Researcher: The target is 6-carboxy-5,6,7,8-tetrahydropterin synthase from Lactobacillus, possibly a single domain of it: MEKGRGSYKIISFLNAFTTFRMGNHIGSRNANTFEITCYIQTTKNFVTFSELEDAVNNVVRSLTDKDLNMLPKFANKDFSVEILTEYLAVMINNELFVNGNRLVKIEVAQSPTKIFCLDFE

The starting design is an 89-residue minibinder: DDEVDEFLDLLLELQKFINKAKKSLRKKAQDVYGDKSYPYKQFVKALEDLIDADDDDVDEAEKKLEKAYKELIKAYKEAKKEFKKLKKQ

The two are predicted to dock like this:
Amino acid sequence: MEKGRGSYKIISFLNAFTTFRMGNHIGSRNANTFEITCYIQTTKNFVTFSELEDAVNNVVRSLTDKDLNMLPKFANKDFSVEILTEYLAVMINNELFVNGNRLVKIEVAQSPTKIFCLDFE
Amino acid sequence: DDEVDEFLDLLLELQKFINKAKKSLRKKAQDVYGDKSYPYKQFVKALEDLIDADDDDVDEAEKKLEKAYKELIKAYKEAKKEFKKLKKQ
């Protein structure tokens, strides 16, 4: 019997800074908590949540307590949750696919009511 | 830099292609993605290291970033070429 196309859902929280700009001046540095939700599919008969959590959290930890304006696309731009989501999608999928997993959707909540989503299906 | 930004966009497009590709193409596309996304990650790490560098370490961090940038540009050009081949199949 062929298995269905279910997804594993991993939620992680990224604590990181963004720097607000005021014209030509660097303004205040803001602390943020982003909720990151990953939907993952596997080609394996069995995968543990721990394996999936490790892949997601290796990326999240690399950005934790960092200023997200360090990301290349933010170098001369205001912070954008869309660009953060694009970066996370690429880096998390890079961690996942070496073990036969793939990221099929990602959601990044800037706040509980402001969520950006990327779908790769 | 425009090429750095375009590379992220290319990797996202390749990621979408992998999820929709036939099994016969998926492995090859995944190999391209893995091989080429790594230099992008290394470039971001080199940039972080330069931002965090002490005054005594700045020159070394700049050299590492320059090397990582060259590898990123090489990877971008290769990824772009390989992705075109995959889309023709």

Where do they meet?

Modeller: The binder's first two helices lie across a target helix running from E86 to V98. They also reach the target's P72 and K73 on one side, and R102, L103 and F120 on the other. All structures and outcomes here are computational predictions, unchecked by experiment. Each variant edits the binder and is compared with the reference, the best design so far.

Researcher: Take N to Q at position 19 and Q to W at position 30. N19 hydrogen-bonds to the target's R102 and the backbone of L103 and F120, while Q30 rests on F97. Would this variant outcompete the reference?

Modeller: No, it is predicted to lose by a wide margin, with no reliable pose. Glutamine's extra carbon may carry the amide past its partners, though the tryptophan could also be responsible.

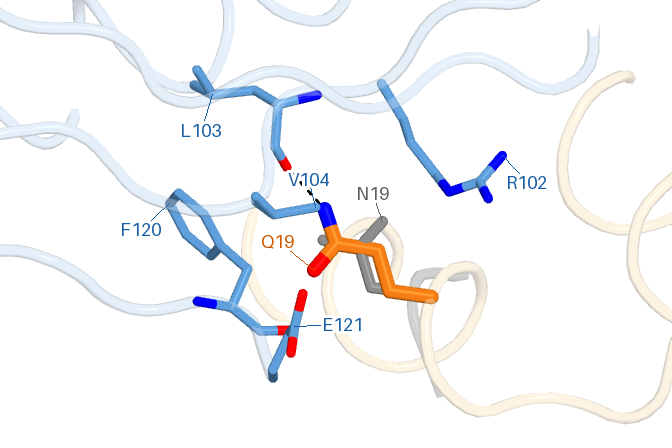
N to Q at position 19 near target R102, L103 and F120, with the old side chain gray, the new one orange and target residues blue. The close-ups each come from a single predicted structure, whose polar contacts are dashed; the text counts only contacts that most of the models share.

Researcher: Try D to W at position 5, N to W at 19, V to M at 44 and E to K at 48. Besides N19's hydrogen bonds, these supply salt bridges from D5 to target K77 and E48 to target K66, and V44's contact with P72 and Y87. Would that make the binder better?

Modeller: Probably not; it looks far worse, and its placement is uncertain. Both salt bridges lose their acid, and position 48 could now repel the target's K66, so several causes are plausible.

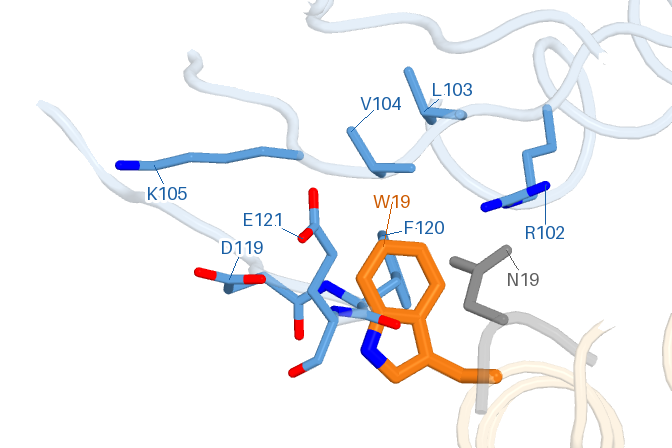
N to W at position 19, overlaid on the reference pose near target R102, L103 and F120.

Researcher: Binder Y33 touches target N93 and hydrogen-bonds to the V90 backbone; D52 only grazes K66. If we introduce Y to R at position 33 and D to F at 52, should we expect improvement?

Modeller: No, expect a decline. No dependable pose emerges, but arginine may be a poor substitute for a ring beside the target's nonpolar V90 and F97.

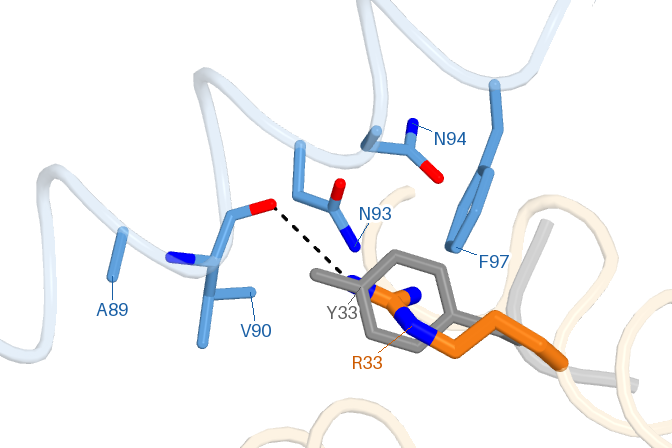
Y to R at position 33, with target V90, N93 and F97.

Researcher: Evaluate K to M at position 20 and F to M at 43. K20 lies against target E121, and F43 against P72.

Modeller: A worse binder, by prediction, with no settled pose. Aromatic rings stack well on proline, so losing that ring may matter, as may removing a positive charge near the target's E121.

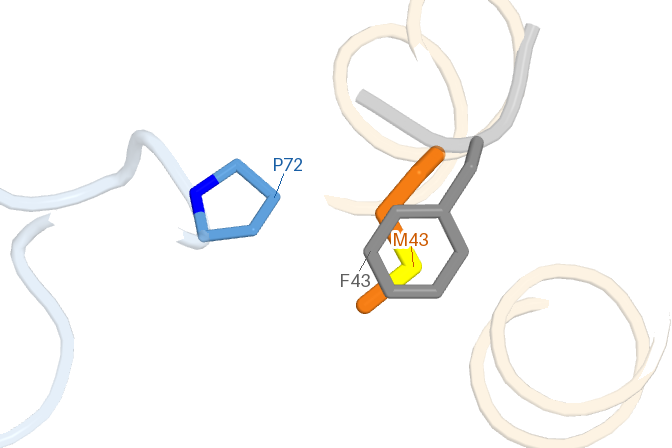
F to M at position 43, beside target P72.

Researcher: Consider Q to N at position 15 with Q to W at 30. Q15 hydrogen-bonds to the target's A89 backbone and touches N93 and F120; Q30 meets F97. Is this variant predicted to bind more strongly?

Modeller: No, it is predicted to bind more weakly, and its pose is unclear. Asparagine may fall short of the target backbone. Tryptophan at 30 is suspect again, but never appears alone.

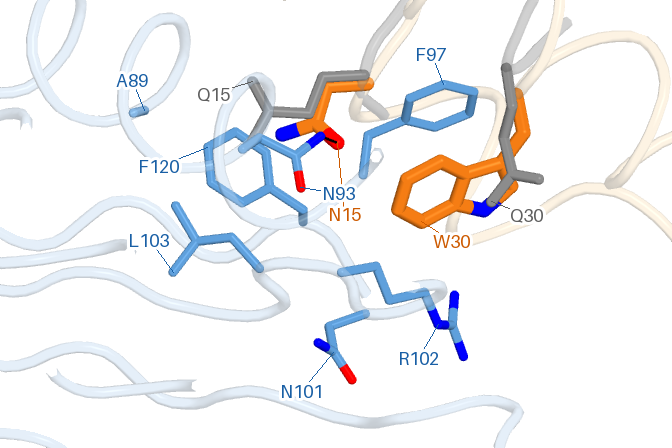
Q to N at position 15 and Q to W at 30, with target A89, N93, F97 and F120.

Researcher: What about K to Y at position 41 with F to M at 43? K41 lies on target M91 and pairs with E95, while F43 covers P72. Would that outcompete the reference?

Modeller: No, it would plausibly lose. The prediction offers no trustworthy pose. The edits remove a salt bridge and, once more, the ring on the proline; either could contribute.

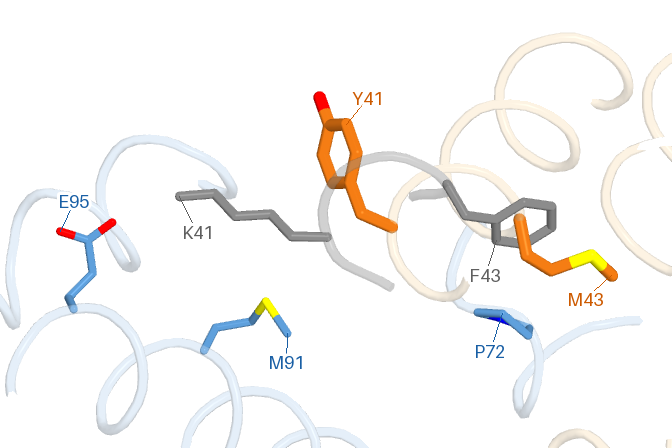
K to Y at position 41 and F to M at 43, with target P72, M91 and E95.

Researcher: Take Y to F at position 33 and G to V at 34. Y33 has its hydrogen bond to the target's V90 backbone, and G34 hardly reaches N94 and F97. Would these make the binder better?

Modeller: Probably, yes, and by a lot. F33 nestles among the target's V90, N93, N94 and F97, while V34 covers F97 and V98. Binder Q15 also gains contact with V90 and F97. Nonpolar packing seems to more than repay the lost hydrogen bond, though the edits share the credit. Both carry forward into the new reference.

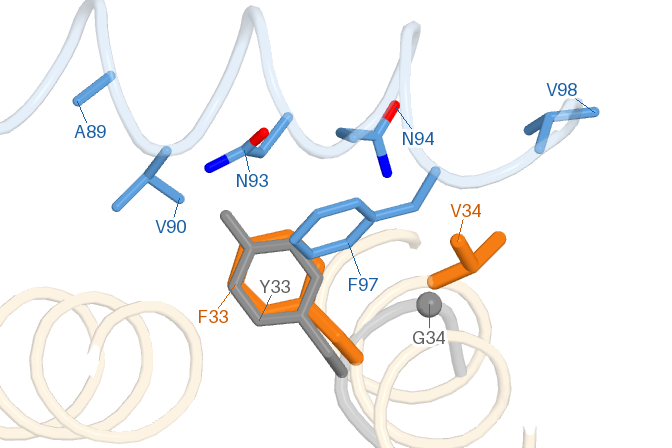
Y to F at position 33 and G to V at 34, with target V90, N93, F97 and V98.

Researcher: Now L to I at position 12, R to A at 26, Y to W at 38 and Y to M at 40. On the target, L12 touches E86, V90 and F120; R26 pairs with E2; Y38 brushes N94; Y40 meets Y87 and M91. Should we expect improvement?

Modeller: No, expect a decline. I12 keeps the same partners and W38 remains marginal, but A26 lets go of the target and M40 loses Y87. Those losses may explain it.

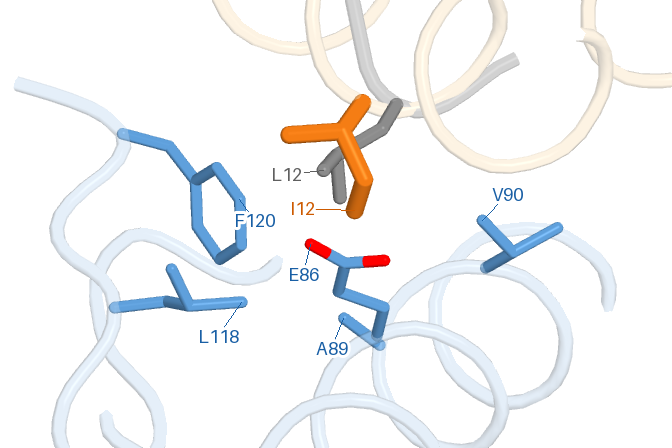
L to I at position 12, with target E86, V90 and F120.

Researcher: Evaluate L to F at position 8 and Y to N at 38. L8 sits on target Y87 and V90, and Y38 just skims N94.

Modeller: A better binder, as modelled. F8 keeps those partners and extends to the target's K73 and E86, while N38 hydrogen-bonds to N94. The broader ring likely fills space, and the small amide suits a polar neighbour. This pair joins the reference.

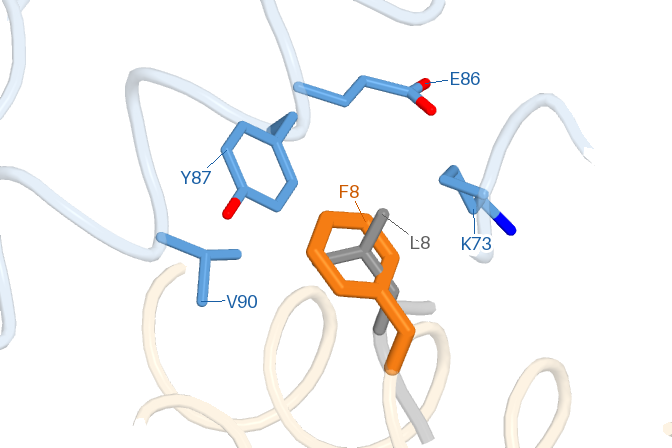
L to F at position 8, with target K73, E86, Y87 and V90.

Researcher: Consider K to F at position 20, K to W at 41, L to V at 47 and D to Y at 52. On the target, K20 grazes F120, K41 engages M91, N94 and E95, L47 touches P72, and D52 now pairs with K66. Is stronger binding predicted?

Modeller: No, much weaker binding is predicted, without a credible pose. Trading charged side chains for aromatics sacrifices salt bridges and may crowd the interface.

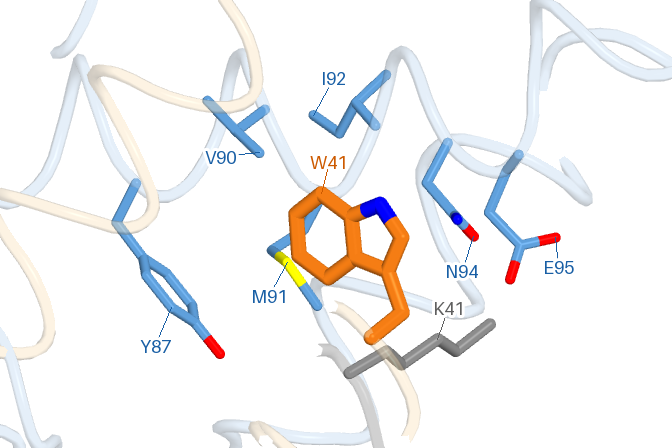
K to W at position 41, overlaid on the reference pose near target M91, N94 and E95.

Researcher: Try Q to I at position 15, K to Y at 16, Q to M at 30 and F to Y at 43. Q15 hydrogen-bonds to target N93 amid A89, V90, F97 and F120. K16 scarcely meets F120, Q30 touches F97 and G100 and bonds to N101's backbone, and F43 covers P72. Would this outcompete the reference?

Modeller: Yes, plausibly it would. I15 fits against the target's A89, V90, N93 and F120, Y16 rests on F120, M30 spans F97, G100 and R102, and Y43 stays on P72. These largely nonpolar surroundings may reward packing over hydrogen bonds. No edit is isolated, and all four enter the reference.

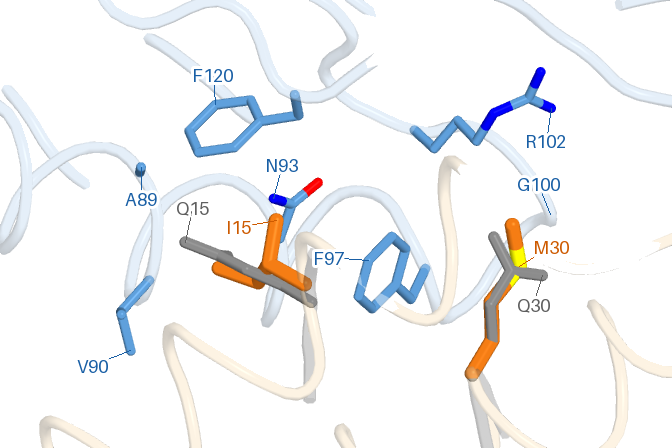
Q to I at position 15 and Q to M at 30, with target A89, V90, F97, R102 and F120.

Researcher: Take D to E at position 5, I to V at 15, Y to K at 16 and F to W at 33. D5 pairs with target K77, I15 and Y16 share F120, and F33 sits between V90 and F97. Would these make the binder better?

Modeller: Probably not; it looks far worse. E5 and K16 keep their partners, but V15 loses the target's A89 and V90. W33 gives up N93 and hydrogen-bonds to N94, while binder N38 loses its own bond there. Valine may be too small and tryptophan too large.

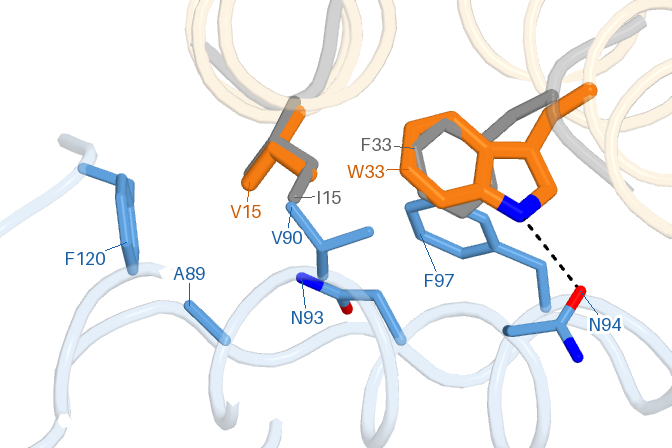
F to W at position 33 and I to V at 15, with target A89, V90, N93 and N94.

Researcher: Suppose we introduce L to I at position 12, I to F at 15, V to M at 34 and Y to E at 43. On the target, L12 touches E86 and V90, I15 lies by A89 and F120, V34 covers F97 and V98, and Y43 covers P72. Should we expect improvement?

Modeller: No, expect a steep decline. I12 and M34 keep their partners and F15 even adds the target's F97, but E43 leaves P72 and binder N38 loses its hydrogen bond. Removing the ring from the proline is again a candidate cause.

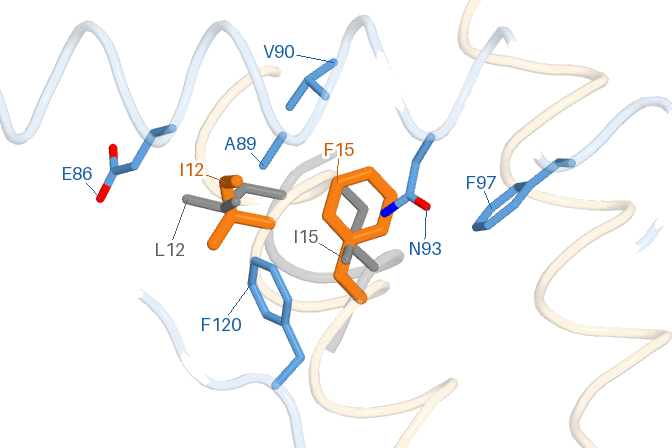
I to F at position 15 and L to I at 12, with target E86, V90, F97 and F120.

Researcher: Evaluate L to K at position 11 and Y to W at 40. L11 touches target V90; Y40 now only brushes P72, K73, Y87 and M91.

Modeller: Worse, according to the prediction. W40 presses on the target's P72, Y87 and M91, yet binder S37 and N38 both lose their hydrogen bonds to N94. The larger ring may shift the helix, and K11 puts a charge beside nonpolar V90.

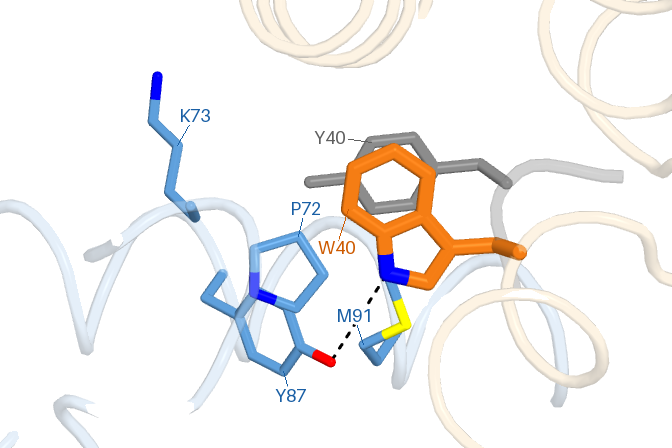
Y to W at position 40, with target P72, Y87 and M91.

Researcher: Consider D to S at position 5, I to A at 18, K to R at 20 and K to V at 41. D5 and K41 pair with target K77 and E95, I18 touches F97, and K20 skims F120 and E121. Is stronger binding predicted?

Modeller: No, predicted binding is comparable, so the reference stands. Both salt bridges go, though A18 still meets the target's F97 and V41 touches M91 and N94. R20 hydrogen-bonds to the backbone from D119 to E121, perhaps offsetting the losses.

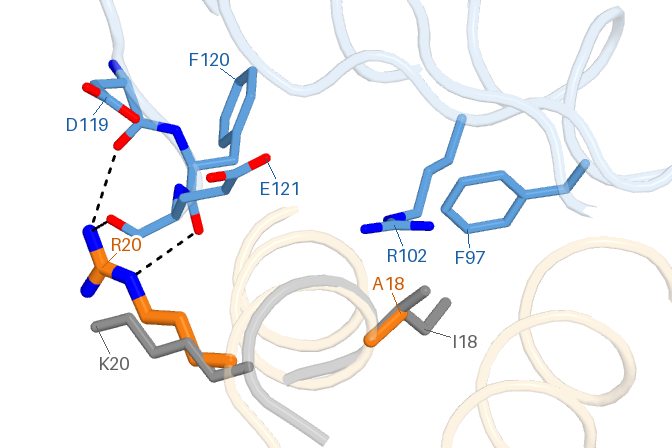
K to R at position 20 and I to A at 18, with target F97, D119, F120 and E121.

Researcher: What about M to L at position 30 and E to W at 48? M30 spans target F97, G100 and R102, and E48 touches M70 and pairs with K66. Would that outcompete the reference?

Modeller: Plausibly not; they look evenly matched, and the reference stays. L30 retains only the target's F97, while W48 trades the salt bridge for packing across K66, M70 and L71. Gains and losses may cancel.

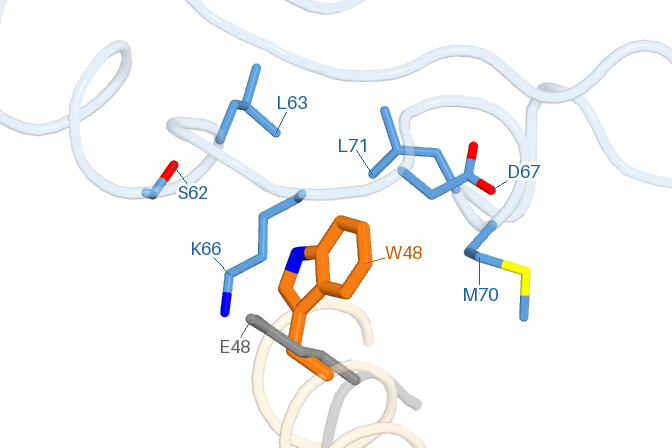
E to W at position 48, with target K66, M70 and L71.

Researcher: Take K to R at position 20, R to N at 26, F to K at 33 and E to I at 48. K20 skims target F120 and E121, R26 and E48 pair with E2 and K66, and F33 lies between V90 and F97. Would these make the binder better?

Modeller: Probably not; it looks much worse and finds no convincing pose. Arginine at 20 and an uncharged 48 have appeared without net harm, so suspicion falls on lysine in the nonpolar site at 33, and on losing R26.

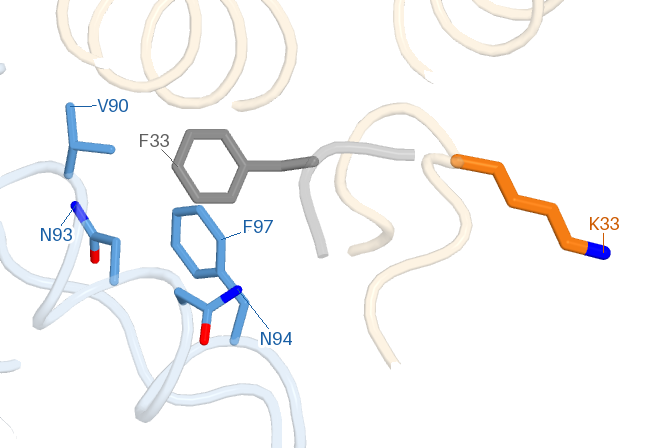
F to K at position 33, overlaid on the reference pose near target V90, N93 and F97.

Researcher: Suppose we introduce F to L at position 8, R to N at 26, M to V at 30 and F to W at 33. F8 spans target K73, E86, Y87 and V90, R26 pairs with E2, M30 reaches R102, and F33 meets N93 and N94. Should we expect improvement?

Modeller: No, expect a large decline. L8 loses the target's E86, N26 has no steady partner, V30 keeps only F97, and W33 loses N94. Binder N38's hydrogen bond disappears too. The shorter side chains probably under-reach, while tryptophan may displace its neighbours.

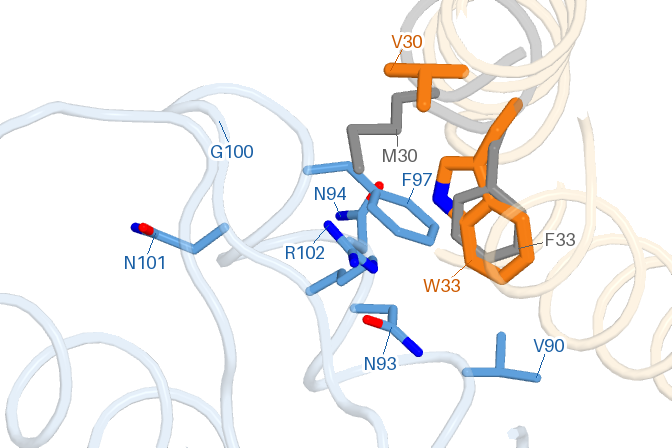
F to W at position 33 and M to V at 30, with target V90, N94, F97 and R102.

Researcher: Evaluate F to Q at position 8, I to M at 15, F to W at 33 and L to M at 47. F8, I15 and F33 all touch target V90, and L47 touches P72.

Modeller: A far worse binder, as computed. Q8 loses the target's E86 and V90, and M47 leaves P72, although M15 adds L103 and W33 keeps its partners. Binder N38's bond to N94 again vanishes alongside W33, which suggests crowding without proving it.

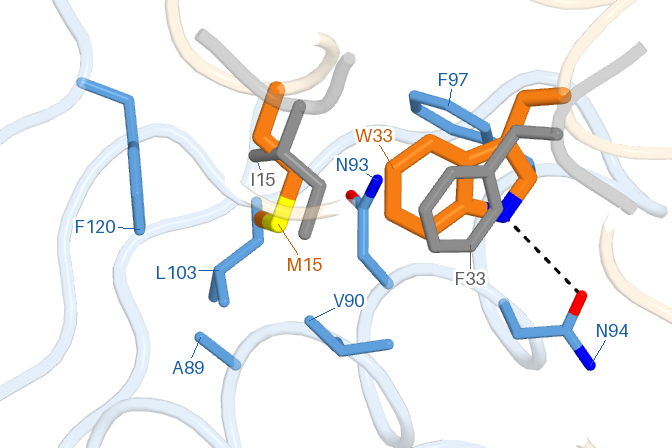
I to M at position 15 and F to W at 33, with target V90, N93, F97 and L103.

Researcher: Which design is best overall?

Modeller: The reference carrying F8, I15, Y16, M30, F33, V34, N38 and Y43. It is predicted to be far better than the start, with a confidently modelled interface.

Its sequence is: DDEVDEFFDLLLELIYFINKAKKSLRKKAMDVFVDKSNPYKQYVKALEDLIDADDDDVDEAEKKLEKAYKELIKAYKEAKKEFKKLKKQ

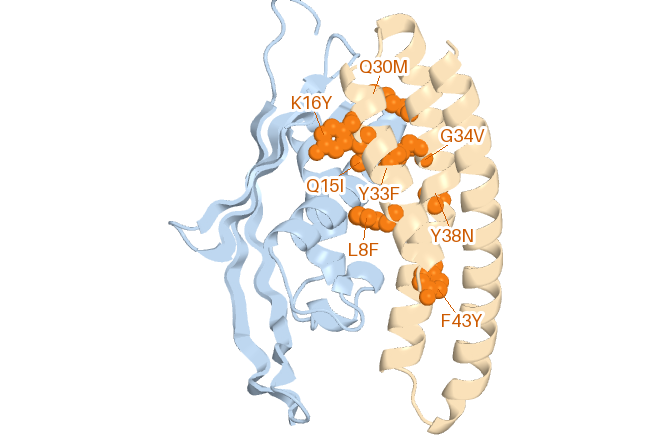
The final complex, with the target pale blue, the binder pale orange and side chains that differ from the start as orange spheres.

Researcher: What does this target want from a binder?

Modeller: The predictions favor nonpolar cover for the target's Y87, V90, F97, V98 and F120. On the binder, that means phenylalanine at 8 and 33, isoleucine at 15, valine at 34, tyrosine at 16 and methionine or perhaps leucine at 30, plus an aromatic ring at 43 against target P72. They also favor short polar side chains nearby: binder N19 for the target's R102 and L103 backbone, and S37 and N38 for N94. Binder R26 looks worth keeping, while the salt bridges from 5, 41 and 48 seem replaceable when other contacts compensate.

They disfavor tryptophan or a positive charge at binder position 33, larger residues at 19, and losing the ring at 43. Because the edits come in groups, each single-position preference remains an inference.